# Nanobody design against 7,8-dihydroneopterin aldolase

The target is 7,8-dihydroneopterin aldolase from Pseudomonadota.

Target sequence: MSPMDDVVFIDGLRTQALIGVYDFERNGPQPLVFDVEMTMDTRAAGSSDALGDTVDYAVVAQTIEQLCAGSAFALVEALAETIAAHLLRAFPIRTVALRVTKPQAVPAARGVGVRIVRHAA

Starting nanobody, numbered sequentially rather than by an antibody scheme: EVQLVESGGGLVQPGGSLRLSCAASGFNFKIYAMSWVRQAPGKGLEWVATIRYIESRVDYVDSVKGRFTISRDNAKKSLYLQMNSLRAEDTAVYYCAKINLFTDLIDYRGQGTLVTVSS

The two are predicted to dock like this:
């Protein structure tokens, strides 16, 4: 039985993407911050001490960076959907919780963005 | 620049085996899904197999299940296809293909390697 509470996570992954609807946002990439939680059963990796029994978070981070580098979405919601769908297809995870933050879009705020949760089919 | 170079094709009798290899360069190999596709003489392209990040995420066309095994070695940037119990209908040029991260469609493929299954 695989509990829903085991998580492999990435906190505060800093990257850049062309994102936003406004003209000034379309002139170049802006900073984005990702927080990712990937639900899986970690007991096999805990027993085997083998990388093949878990999700390699370094590969996940590189995947997110590459998707951001190749993207030009208007909305952070669209970018988040694309990344979440890809992670569920590429890695053996049951659920991804993904938070995408624009840390500079509203100067008075620490950041604004979206958080989504998506499940494997 | 993206390059995919297939090798290991040849002439083999029905029931025989071949192992195809594909050397990849010019991209971060380990984050991309990779496929084998084939083109029989006078036919269109047929998808054969896909492998995602890890070997447990593989898919095959029904006609090769149980006979073909796709695998990858991310350290060597190499894709493989082990073909067992070959049949005449497996005769084709086999192509290594890189899958686009956004579209899930092929964006690059190599020049191919010919597999001929004939008595």
């Amino acid at each position: 039985m695989s509990p829903m509470d085991d998580v492999v996570f990435i906190d505060g992954l800093r990257t850049q993407a062309l994102i936003g609807v406004y003209d000034f946002e379309r002139n170049g990439p802006q900073p984005l911050v990702f927080d990712v939680e990937m639900t899986m059963d970690t007991r096999a990796a805990g027993s085997s001490d083998a990388l093949g029994d878990t999700v390699d978070y370094a590969v996940v981070a590189q995947t997110i960076e590459q998707l951001c580098a190749g993207s030009a979405f208007a909305l952070v919601e669209a970018l988040a959907e694309t990344i979440a769908a890809h992670l569920l297809r590429a890695f053996p995870i049951r659920t991804v919780a993904l938070r995408v933050t624009k840390p500079q879009a509203v100067p008075a705020a620490r950041g604004v963005g979206v958080r989504i949760v998506r499940h494997a089919a | 620049e993206v390059q995919l170079v297939e090798s290991g094709g040849g002439l083999v009798q029905p029931g025989g085996s071949l192992r195809l290899s594909c050397a990849a360069s010019g991209f971060n190999f380990k984050i991309y899904a990779m496929s084998w596709v084939r083109q029989a003489p006078g036919k269109g392209l047929e998808w054969v197999a896909t492998i995602r990040y890890i070997e447990s995420r593989v898919d095959y066309v029904d006609s090769v299940k149980g006979r073909f095994t796709i695998s990858r070695d991310n350290a060597k940037k190499s894709l493989y296809l082990q073909m067992n119990s070959l049949r005449a209908e497996d005769t084709a040029v086999y192509y290594c293909a890189k899958i686009n991260l956004f579209t899930d469609l092929i964006d690059y493929r190599g020049q191919g390697t010919l597999v001929t299954v004939s008595s």

All structures and outcomes here are computed predictions, untested by experiment.

## The binder's CDR loops

The first variant makes the substitution I31L in CDR1, moving a side-chain branch. I31 has no assignable contacts, because the starting design, which is the initial baseline, cannot be placed reliably on the target. Carrying I31L, the modelled complex appears less stable than the baseline. Its placement is also uncertain, so contacts offer no explanation.

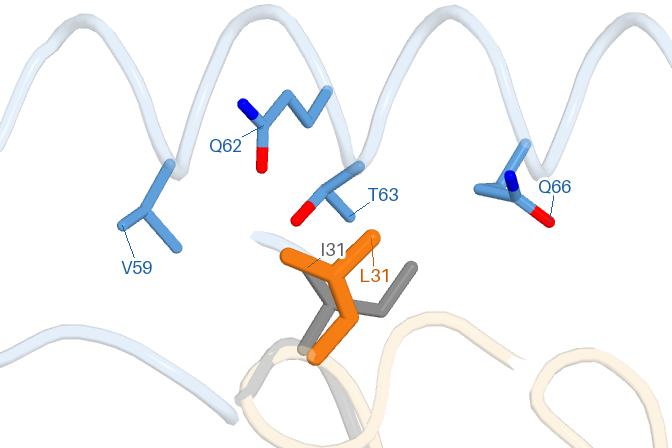
I31L near target V59, Q62, T63 and Q66, with the old side chain gray, the new one orange and target residues blue. In every panel, a dashed line is a polar contact in that particular model; the discussion ignores those that don't recur across predictions.

I31L is next paired with R52D, which reverses a charge in CDR2. Neither original residue has a known partner. Predicted affinity is diminished versus the baseline, and no dependable binding position emerges.

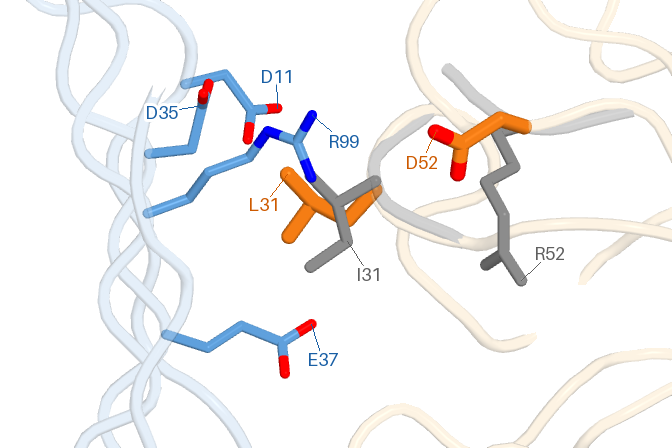
I31L and R52D with target D11, D35, E37 and R99, the old binder laid onto the new pose.

N28F in CDR1 and D104Y in CDR3 replace two small polar residues with aromatics. The predicted verdict is an impaired binder. Neither ring can be assigned a contact.

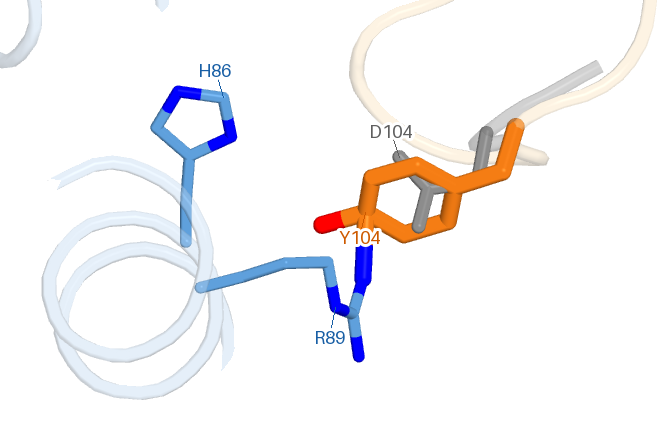
D104Y with target H86 and R89.

R57F in CDR2, together with D104Y, trades two charges for rings. For this variant, computed affinity falls relative to the baseline, and the docking remains unresolved.

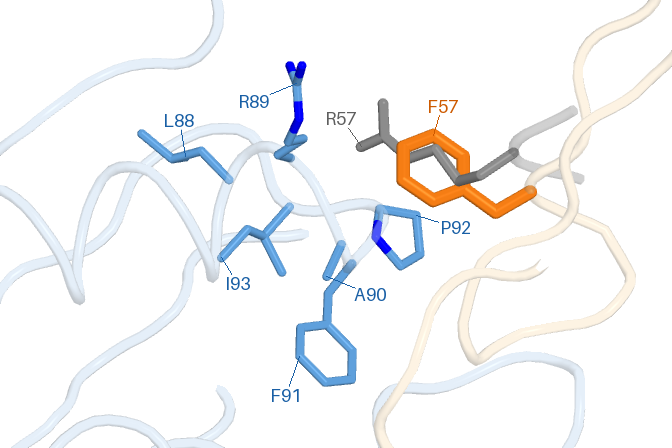
R57F with target residues L88 through I93.

D104A alone trims the CDR3 aspartate to a methyl side chain. By the model's reckoning, this is a weaker binder than the baseline. Removing the charge does not settle it on a site.

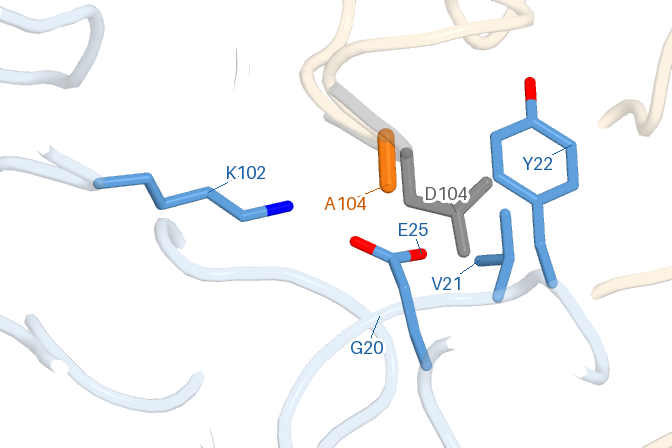
D104A with target G20, V21, Y22, E25 and K102, the old binder laid onto the new pose.

R57I and D104G put a branched hydrophobe in CDR2 and a flexible glycine in CDR3. With both, the modelled complex appears less stable than the baseline, and its geometry is too uncertain to show why.

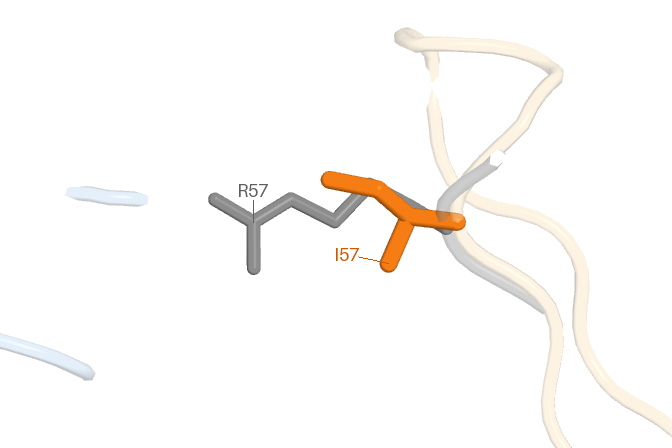
R57I, the old binder laid onto the new pose, with no target residue close enough to draw.

Y32D exchanges a CDR1 ring for an acid, while I54L reshapes a CDR2 hydrophobe. Expected affinity is diminished versus the baseline, again without a trustworthy interface.

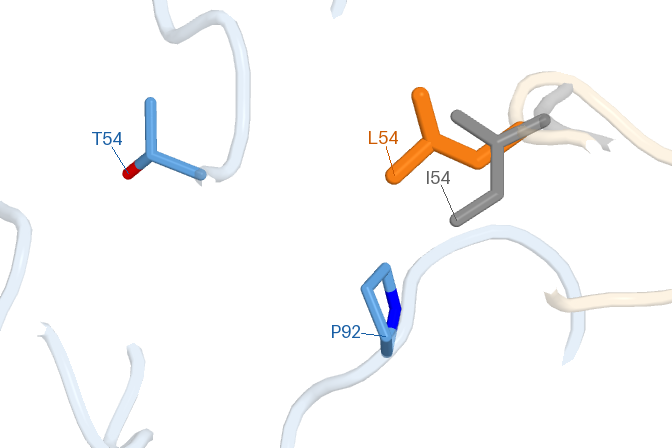
Binder substitution I54L with target T54 and P92.

I31W replaces the CDR1 isoleucine with a much larger indole. The computed verdict is an impaired binder, still without a clear site. Neither leucine nor tryptophan improves on isoleucine in this background.

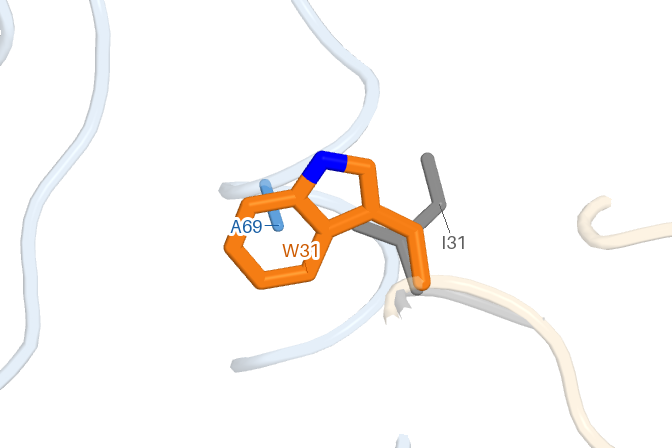
I31W with target A69, the old binder laid onto the new pose.

R52W and I54S change two CDR2 residues with no established contacts, making one aromatic and the other small and polar. For this variant, predicted affinity rises, and it becomes the baseline. The binder now has a defined site, where its W52 rests against target R89 and A90, while its S54 makes no consistent contact. An indole plausibly suits the aliphatic stem of target R89 better than another positive charge does, though the two substitutions cannot be credited separately.

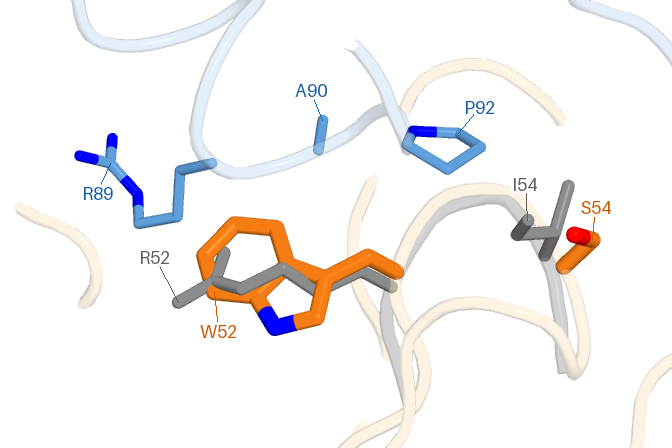
R52W and I54S with target R89, A90 and P92.

## The target surface around V59, R89 and F91

Y53F removes the hydroxyl from a CDR2 tyrosine that lies against target V59 and F91. By the model's reckoning, the variant binds more weakly than the baseline. Binder F53 keeps both contacts and adds target A90, so the contacts do not explain the loss.

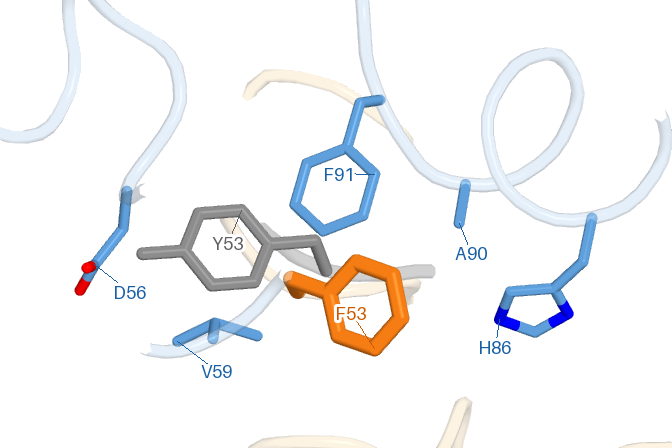
Y53F with target D56, V59, H86, A90 and F91.

Y53V and L101S shrink two binder residues: Y53, which touches target V59 and F91, and L101 in CDR3, which touches Q66 and L67 on a target helix. Carrying both, the modelled complex appears far less stable than the baseline. The binder loses its defined position, possibly because nonpolar surface is removed from two loops at once.

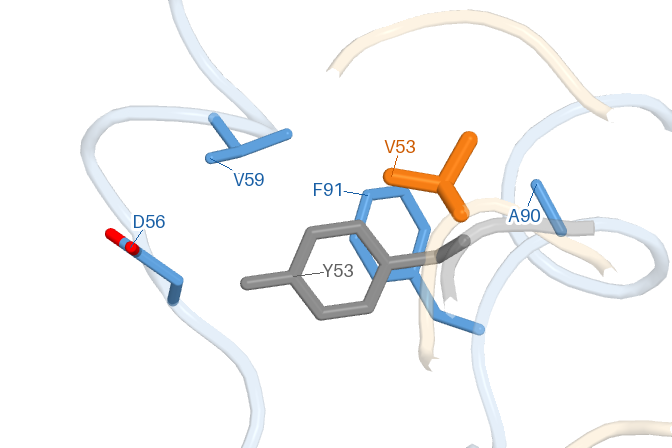
Y53V with target D56, V59, A90 and F91.

A33P alters a CDR1 residue with no lasting target contact, and W52R restores arginine where the binder's tryptophan meets target R89 and A90. Predicted affinity is diminished versus the baseline. Binder R52 touches the same pair, and binder R57 gains packing against target R89, but R52 now holds a positive charge close to that target arginine. Repulsion is a likely cause, although the proline may also strain its loop.

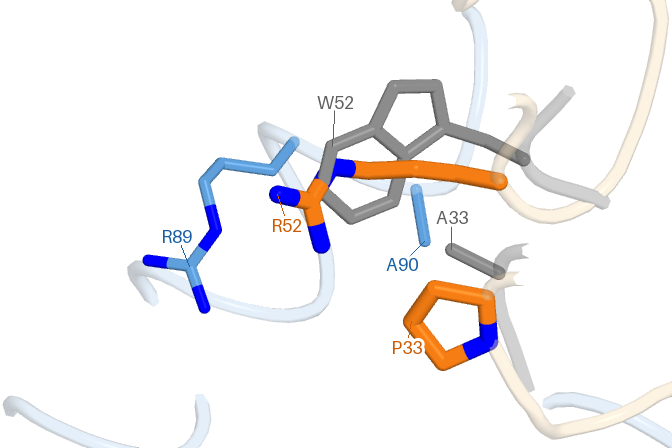
W52R and A33P with target R89 and A90.

Y53F returns alongside D104I. In the baseline, binder Y53 contacts target V59 and F91, and binder D104 forms a salt bridge with target R89. The predicted verdict is a severely impaired binder, which can no longer be placed with confidence. The drop exceeds that of Y53F alone, suggesting that isoleucine is a poor replacement at 104, perhaps because it gives up the salt bridge and offers no polar bond in return.

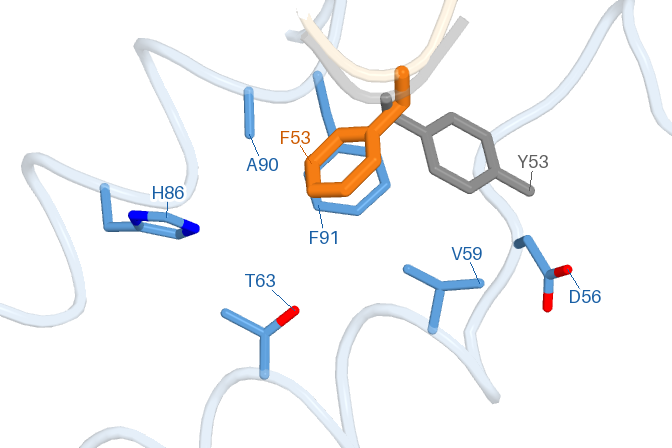
Y53F with target D56, V59, T63, H86, A90 and F91.

## CDR1 and the target helix bearing Q62

N28L replaces a CDR1 asparagine that hydrogen-bonds to target Q62. For this variant, computed affinity falls relative to the baseline. The leucine still touches target Q62, but its side chain cannot hydrogen-bond, which probably makes it a poorer partner for that amide.

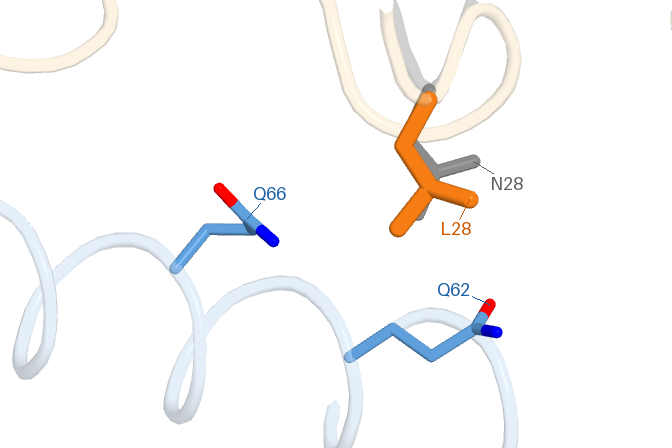
N28L with target Q62 and Q66.

K30I changes a CDR1 lysine that only grazes target V59 and Q62. It comes with R57Y, at a CDR2 arginine that hydrogen-bonds to the target backbone at L88, R89 and F91. By the model's reckoning, this is a weaker binder than the baseline. Binder I30 meets target V59, and binder Y57 lies along target R89, A90, F91 and P92. The added packing may not repay the lost hydrogen bonds, though either substitution could be responsible.

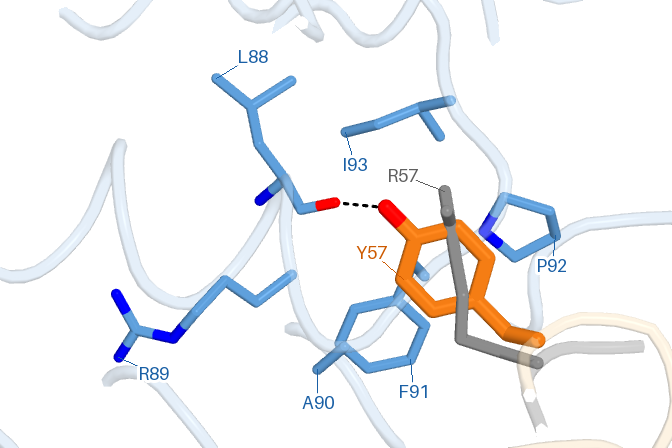
R57Y with target residues L88 through I93.

## The target helix end and loop, H86 to P92

Y53S removes the CDR2 ring that sits against target V59 and F91. Carrying Y53S, the modelled complex appears more stable, and this variant becomes the baseline. Binder S53 keeps only the contact with target F91, but neighbouring S54 gains a backbone-to-backbone hydrogen bond with target A90 and also touches F91. A small polar residue seems to let CDR2 settle closer, which the still bulky phenylalanine would not allow. Valine was tried only with L101S, so its own effect is unknown.

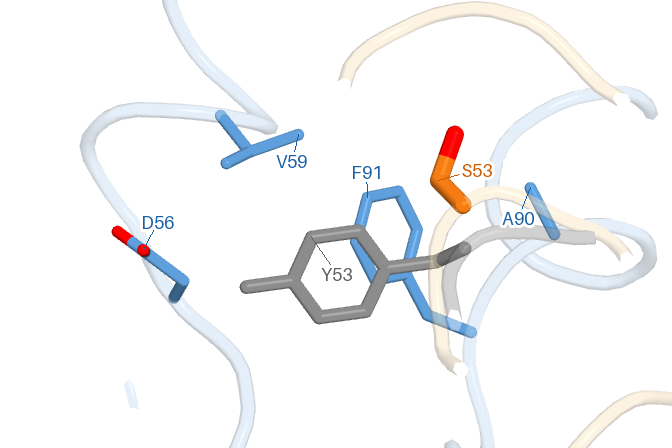
Y53S with target D56, V59, A90 and F91.

R57W replaces a binder arginine that now hydrogen-bonds to the backbone of target R89 and leans on A90, F91 and P92. Expected affinity is greatly diminished versus the baseline. The tryptophan keeps the hydrogen bond and the contact with target P92, but loses A90 and F91. Binder W52 also loses target R89, and binder S54 loses its bond to target A90. The rigid indole may be levering CDR2 out of position.

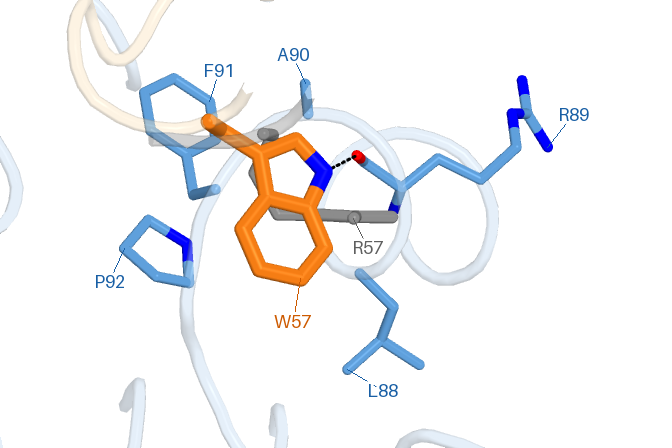
R57W with target residues L88 through P92.

R57Q and D104Y change two binder residues that engage target R89. R57 bonds to its backbone while touching target A90, F91 and P92, and D104 pairs with its charge. The predicted verdict is an improved binder, and both substitutions are kept. Binder Q57 preserves the arginine's contacts, while Y104 exchanges the salt bridge for a hydrogen bond to target H86. Glutamine may supply the same fit with less positive charge near target R89, but neither substitution is isolated here. D104Y also appeared in two unfavoured variants of the starting design, so its value may depend on the accompanying residues.

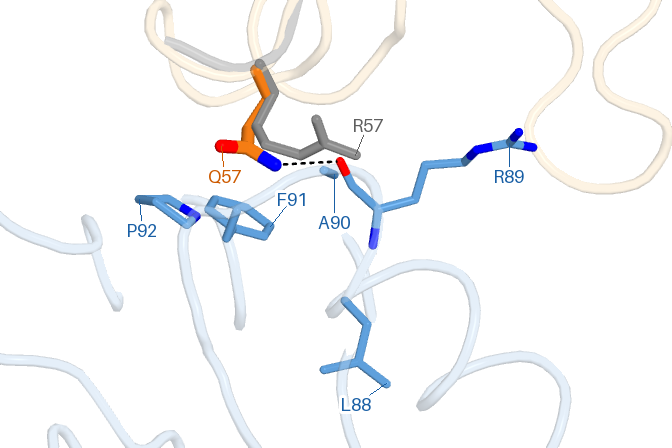
R57Q with target residues L88 through P92.

## The whole interface

The best design carries R52W, Y53S, I54S, R57Q and D104Y. It is predicted to bind far better than the starting nanobody, with a confidently modelled interface.

Final sequence: EVQLVESGGGLVQPGGSLRLSCAASGFNFKIYAMSWVRQAPGKGLEWVATIWSSESQVDYVDSVKGRFTISRDNAKKSLYLQMNSLRAEDTAVYYCAKINLFTYLIDYRGQGTLVTVSS

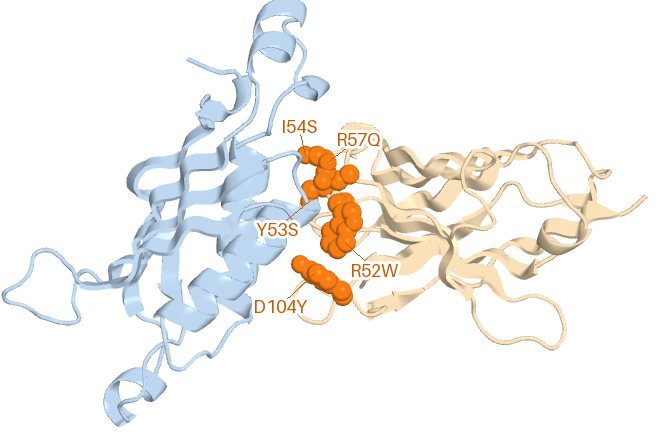
The final complex, with the target pale blue, the binder pale orange and side chains that differ from the start as orange spheres.

The predictions favor a CDR2 that fits closely against target R89 to P92. That means tryptophan at binder position 52, small serines at 53 and 54 with a backbone bond to target A90, and a slender hydrogen-bonding residue such as glutamine at 57.

In CDR1, they favor an amide at 28 for target Q62, while K30 meets target V59 and I31 meets target Q62, T63 and Q66. CDR3 supplies hydrophobic packing through L101, against target Q66 and L67, and through F102, never varied, against target L67, G70, S71 and T82. Binder position 104 appears to want a polar bond, from aspartate to target R89 or from tyrosine to target H86.

The predictions argue against leucine at binder position 28, aromatic rings at 53 and, especially, tryptophan at 57. With less certainty, because the changes came in pairs, they also disfavor a positive charge at 52, other rings at 57, serine at 101 and isoleucine at 104.